Student: The target is a transthyretin/hydroxyisourate hydrolase domain-containing protein, shown here in full or as one domain: MKLVVSVMDGTNGQPADGLSVRLEQFGLDGWRRIWKGITGEDGRSGCAVSPGEIDGFSRLTLETDRYFATLGLRPFYSHITVELSGGEPHDRQELSVVLTPHGYVVCGAG

The starting minibinder is: NLDEILDVRVTARLPARNFLLQIGVPMKKSELPGIYDFVREQLKEQYIAKGGEEEKFEEFEEMLKKDGMEITIEAEPN

Predicted structure:
Amino acid sequence: MKLVVSVMDGTNGQPADGLSVRLEQFGLDGWRRIWKGITGEDGRSGCAVSPGEIDGFSRLTLETDRYFATLGLRPFYSHITVELSGGEPHDRQELSVVLTPHGYVVCGAG
Amino acid sequence: NLDEILDVRVTARLPARNFLLQIGVPMKKSELPGIYDFVREQLKEQYIAKGGEEEKFEEFEEMLKKDGMEITIEAEPN
Repeated sequence: MKLVVSVMDGTNGQPADGLSVRLEQFGLDGWRRIWKGITGEDGRSGCAVSPGEIDGFSRLTLETDRYFATLGLRPFYSHITVELSGGEPHDRQELSVVLTPHGYVVCGAG
Repeated sequence: NLDEILDVRVTARLPARNFLLQIGVPMKKSELPGIYDFVREQLKEQYIAKGGEEEKFEEFEEMLKKDGMEITIEAEPN
């Protein structure tokens, strides 16, 4: 499965460059990080994940406090967590995100 | 206190179509009665942004409801 995250900074209408994201899977020993990435100049980051690694309950976390701190801002949400449905058979997951210091919207279809 | 600001998180999910809309926004407690109208407007904005025709949004909304879209609303003090 390929996961792609595309992030727009809603304060300036530009891609959110340099936003740290991580993908975690819930297992017998708790949450395990299976991927960590940083968005590029296009606001995108992505990974290829083995079906066995994404099987089950997963979550994606965007580290928004660190991103806005580099801009001198303190966001209302320190981080954003998106719970991904476990057990869904699909080849691609794309998430579109718009961020501001005061709110966010995540949209995915896939 | 109706002027209290709440951390509101709305998740609209339809797993059968791999659909997700999640919105995080601070809201006054007095604004919560209108939360479903707010969610509907956000859903409409995303539908149009992805090429949907505005005049067909009601049909799209009914399809999501019939297919079992679930909406979860979490509102907590900041």

Tutor: All structures and binding effects here are computed predictions, not measurements.

Student: What does R9H do? The binder's R9 hydrogen-bonds to the target's Y104.

Tutor: Predicted binding is much weaker, and no reliable pose emerges. Histidine may lack the reach or charge that arginine supplies here.

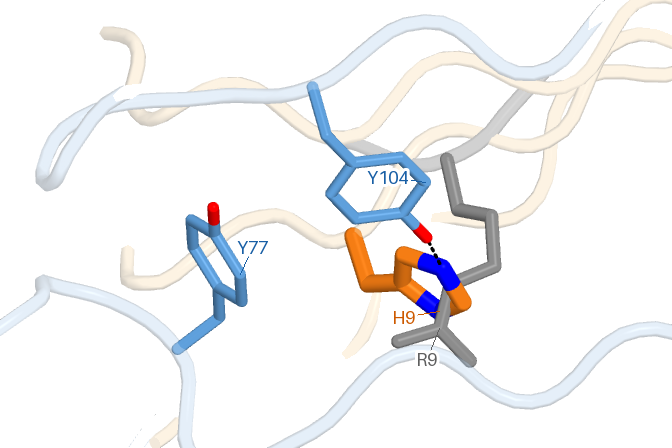
R9H beside target Y77 and Y104, with the old side chain gray, the new one orange and target residues blue. Throughout, dashed lines are the polar contacts of just the one model drawn; the description keeps to bonds found in a majority of the models.

Student: And G24D? G24, in the binder's second strand, pairs backbone to backbone with target Y104.

Tutor: Computed binding drops sharply, leaving the pose uncertain. There may be little room for a charged side chain at this strand pairing.

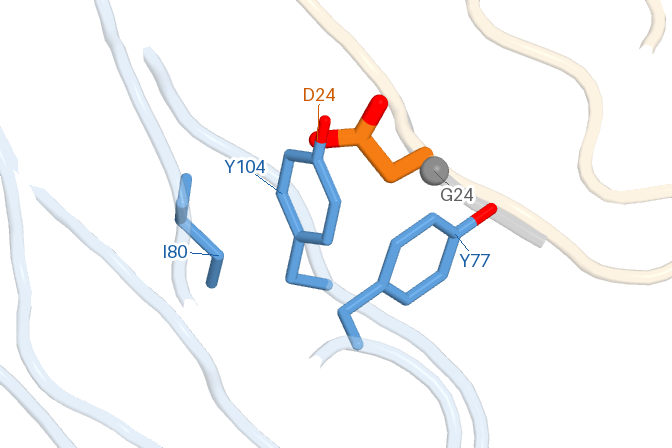
G24D overlaid on the earlier pose, with target Y77, I80 and Y104.

Student: N78, at the binder's tail, rests against target F76. What about N78E?

Tutor: Predicted affinity is higher, so this becomes the baseline. E78 still meets F76, and binder R9 now packs against target Y77, while binder Q22 loses its contacts with Y104. The longer side chain may help settle this end of the interface.

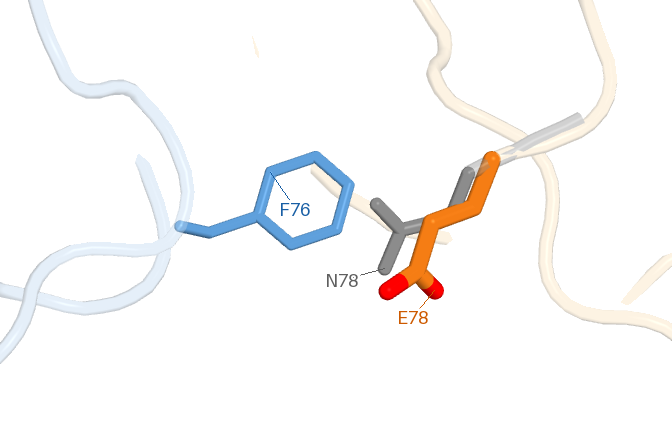
N78E beside target F76.

Student: What about P15V, where the first-strand proline only grazes target E88?

Tutor: It is computed to be very unfavorable, with no dependable pose. So slight a contact hardly explains that; proline may shape the local backbone.

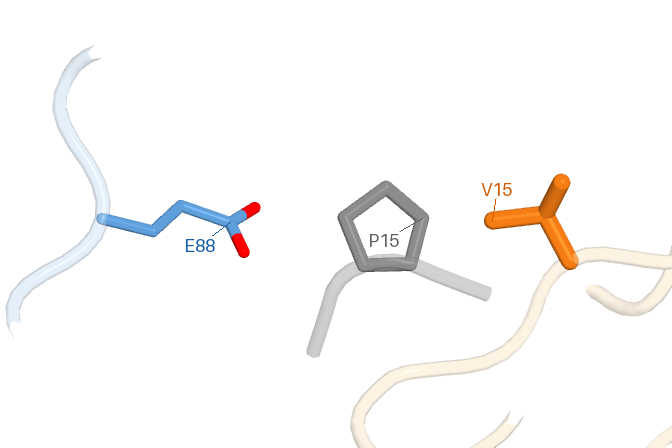
P15V overlaid on the earlier pose, with target E88.

Student: Loop residue N18 lies against target H90 and G110, pairing with the G110 backbone. How does N18S fare?

Tutor: Predicted binding is weaker. Serine hydrogen-bonds to the G110 backbone, but the packing and backbone pairing disappear, suggesting it is too small.

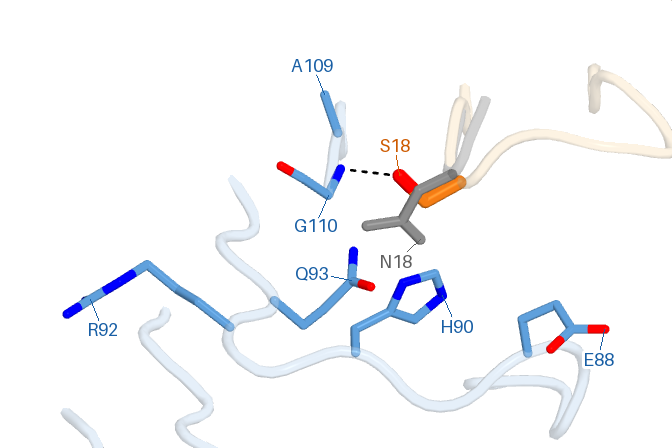
N18S with target E88, H90, R92, Q93, A109 and G110.

Student: Q46, in the binder's helix, sits against target C107. And Q46L?

Tutor: Computed binding goes far down. Leucine still packs on C107, and binder Q22 regains Y104, so the contacts do not explain the loss.

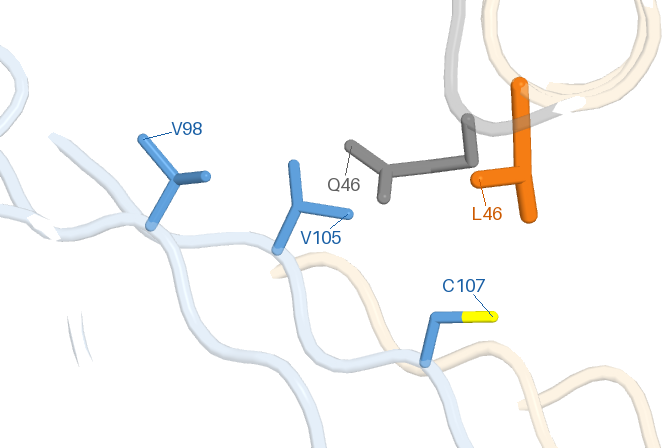
Q46L with target V98, V105 and C107.

Student: What about R9H/Q46L/E78K? The old residues touch target Y77, C107 and F76, respectively.

Tutor: Predicted affinity is far lower. Those contacts persist, and H9 also packs against and hydrogen-bonds to Y104. R9H and Q46L each fare badly alone, so we cannot single out E78K.

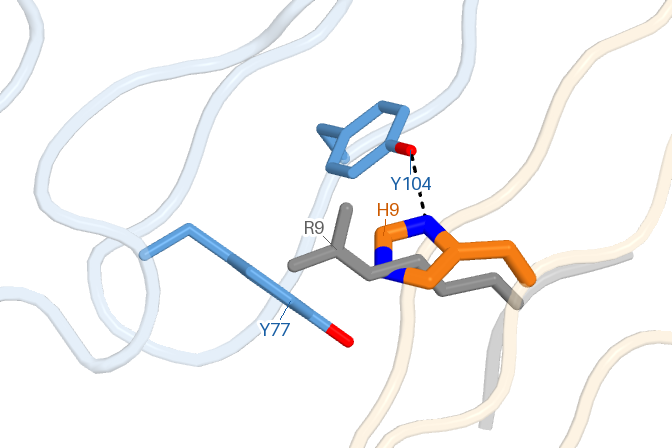
R9H beside target Y77 and Y104.

Student: Binder R13 hydrogen-bonds to the backbone of target E83, and K50 brushes S96 and C107. What does R13M/K50E do?

Tutor: The pair is computed to be strongly unfavorable. M13 merely skims S85, and E50 skims A109. Losing arginine's hydrogen bond could matter, as could removing positive charge near an acidic target.

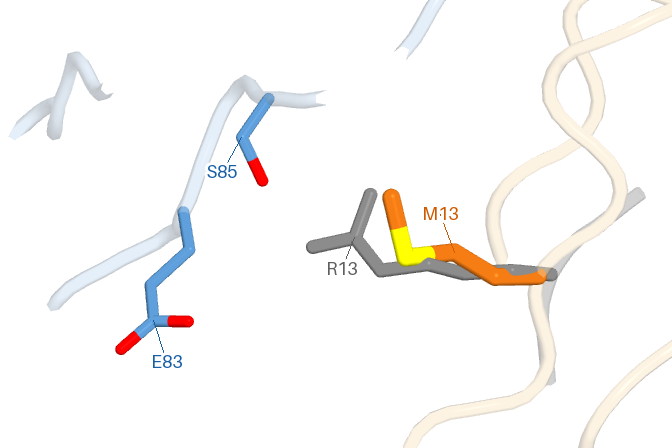
R13M beside target E83 and S85.

Student: And L6E, at a loop position with no lasting target contact?

Tutor: Predicted binding is stronger, and E6 joins the baseline. It makes no lasting contact either. Glutamate may suit an exposed position better, but that is a guess.

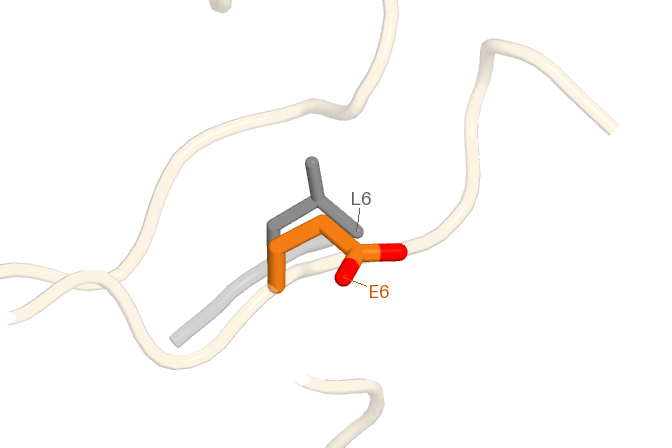
L6E, with no target residue close enough to draw.

Student: In L2S/Y47F/E78N, only E78 starts with a steady contact, to target F76. What happens?

Tutor: Computed binding falls a long way. N78 still touches F76, but binder R9 trades Y77 for a hydrogen bond to the backbone of target T81. Undoing N78E probably contributes, though the other mutations may too.

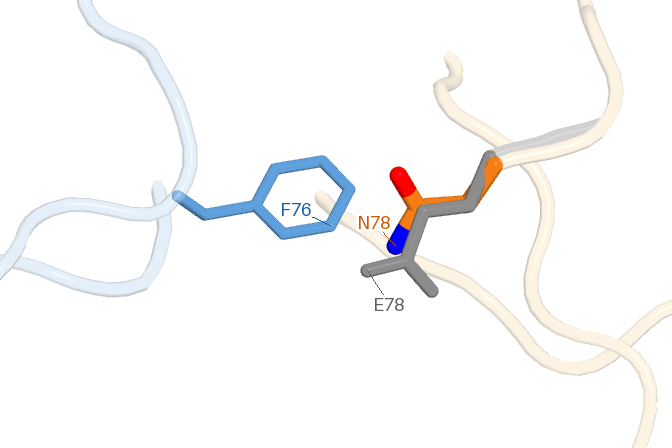
E78N beside target F76.

Student: What of D7F/R9W/A16L? D7 packs on target F76 and Y77 and hydrogen-bonds to Y77, R9 leans on Y77, and A16 has no steady partner.

Tutor: Predicted affinity is much lower. F7 spreads across F76, Y77, G103 and Y104, W9 hardly reaches Y104, and L16 stays clear. Binder V8 and V25 lose their backbone hydrogen bonds to Y77, so the bulky rings may displace it.

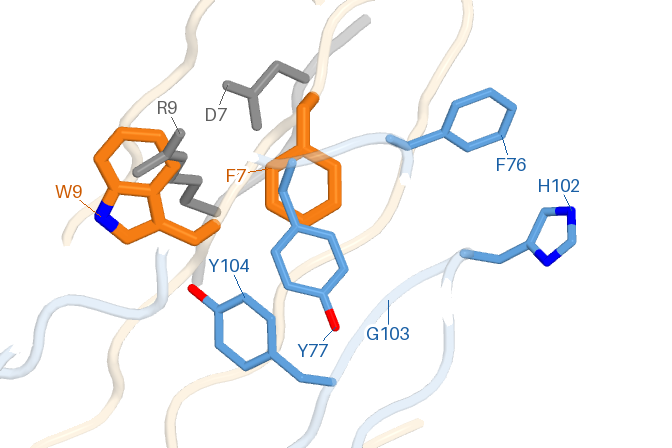
D7F and R9W with target F76, Y77, H102, G103 and Y104.

Student: How about A16S/F19Y? A16 makes no steady contact, and F19 just brushes target G108.

Tutor: Predicted binding is far weaker. The new residues touch the target no more than the old, while binder R9 stops packing on Y77 and R13 on E83. The added hydroxyls might disturb the binder's strands.

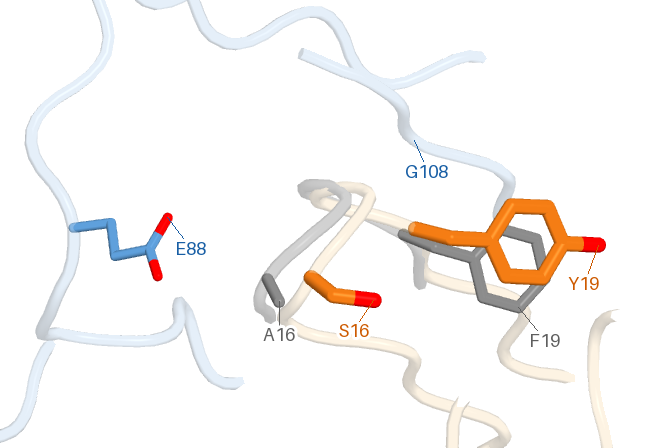
F19Y and A16S with target E88 and G108.

Student: Helix residue Q42 lightly touches target V105. What does Q42N do?

Tutor: It is computed to be highly unfavorable. N42 keeps that light touch, but binder R9, R13 and N18 lose packing on Y77, E83 and H90. The effect seems indirect, perhaps because asparagine suits helices less well.

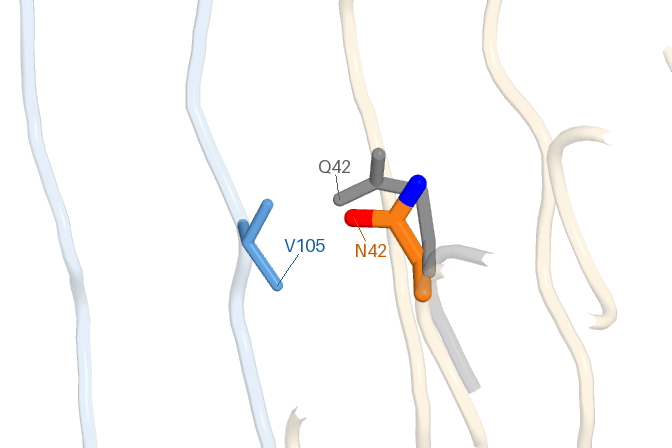
Q42N beside target V105.

Student: And D7I/P15R/R17K? D7 holds target F76 and Y77, while P15 grazes H90 and R17 grazes G110.

Tutor: Computed binding goes up, and all three enter the baseline. R15 hydrogen-bonds to S85 and the E83 backbone, replacing R13 at E83. I7 brushes F76, and K17 brushes E88. Binder V10 takes over V8's backbone bond to Y77, R9 gains F76, and F19 gains C107. The first strand may have shifted by two residues, but no single mutation can take the credit.

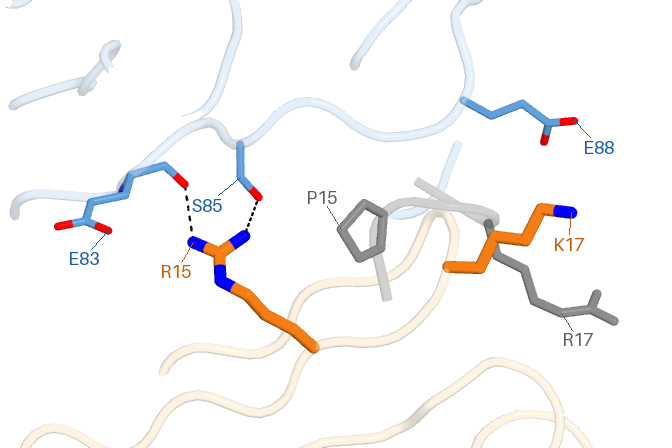
P15R and R17K with target E83, S85 and E88, the old binder overlaid on the new pose.

Student: V8 now has no steady contact, and V25 hydrogen-bonds through its backbone to target Y77. What about V8Y/V25S?

Tutor: Predicted affinity rises, making this the baseline. Y8 lightly touches F76, and S25 keeps the bond to Y77, which needs no particular side chain. These small differences do not clearly explain the gain.

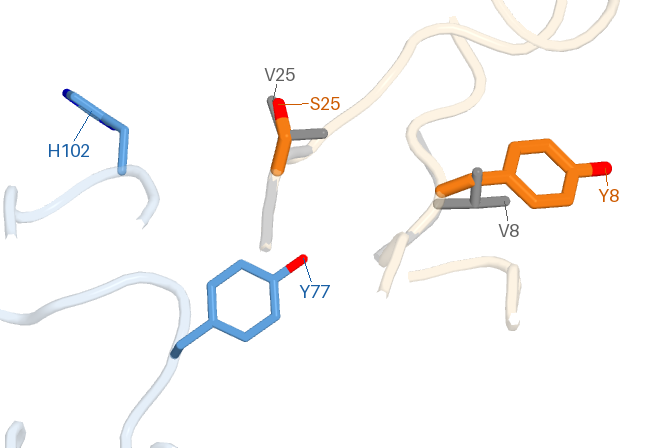
V25S and V8Y with target Y77 and H102.

Student: Binder L20 packs on target V82 and L95 and pairs with the G108 backbone. And L20M?

Tutor: Predicted binding is essentially unchanged, so leucine stays. Methionine keeps the pairing and packs on V106, C107 and G108 instead, apparently an even trade of nonpolar contacts.

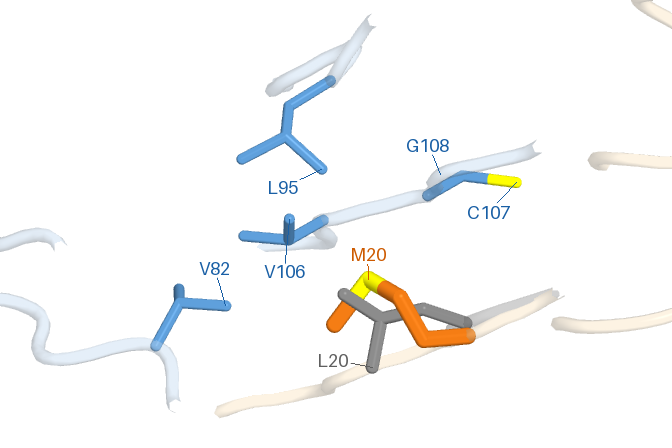
L20M with target V82, L95, V106, C107 and G108.

Student: What about G24E, at the glycine paired with the backbone of target Y104?

Tutor: Computed binding goes down steeply. E24 keeps the pairing and adds packing and a hydrogen bond with Y104, but binder R9, V10 and S25 all lose their contacts with Y77. Together with G24D, this suggests an acidic side chain here crowds out Y77.

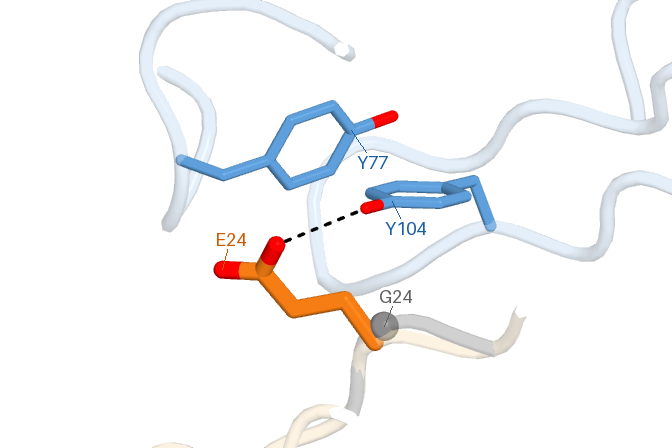
G24E beside target Y77 and Y104.

Student: Which design comes out best overall?

Tutor: The one carrying L6E/D7I/V8Y/P15R/R17K/V25S/N78E. Its predicted binding is much stronger than the starting design's, and its interface is modelled with confidence: NLDEIEIYRVTARLRAKNFLLQIGSPMKKSELPGIYDFVREQLKEQYIAKGGEEEKFEEFEEMLKKDGMEITIEAEPE

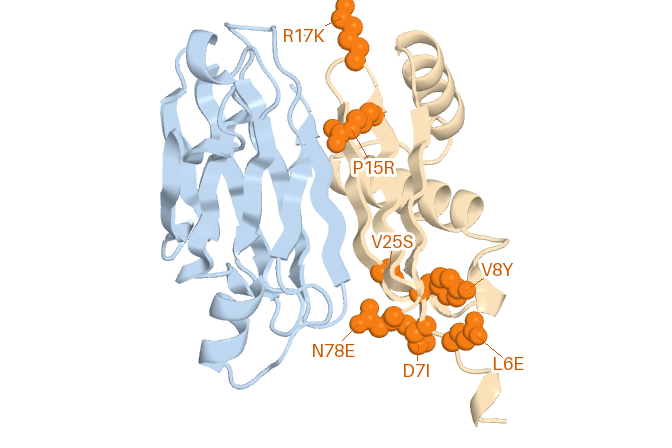
The final complex, with the target pale blue, the binder pale orange and side chains that differ from the start as orange spheres.

Student: So what does this target want from a binder?

Tutor: The predictions favor a strand that pairs binder N18, L20, Q22 and G24 with the backbones of target G110, G108, V106 and Y104. They favor asparagine over serine at 18, leucine or methionine at 20, and glycine at 24. Q22 also reaches the T81 backbone, while F19, Q46 and K50 cover C107.

Target F76 and Y77 form another anchor. Binder I7, R9, P26 and E78 pack on F76, and the backbones of V10 and S25 hydrogen-bond to Y77. The predictions prefer arginine at 9, glutamate at 78 and at the noncontacting position 6, and an arginine within reach of the E83 backbone.

They disfavor acids at 24, histidine at 9, valine at 15, and swapping the helix glutamines for asparagine at 42 or leucine at 46. Extra contacts with Y104 are no guarantee of higher predicted affinity, especially when Y77 contacts are lost.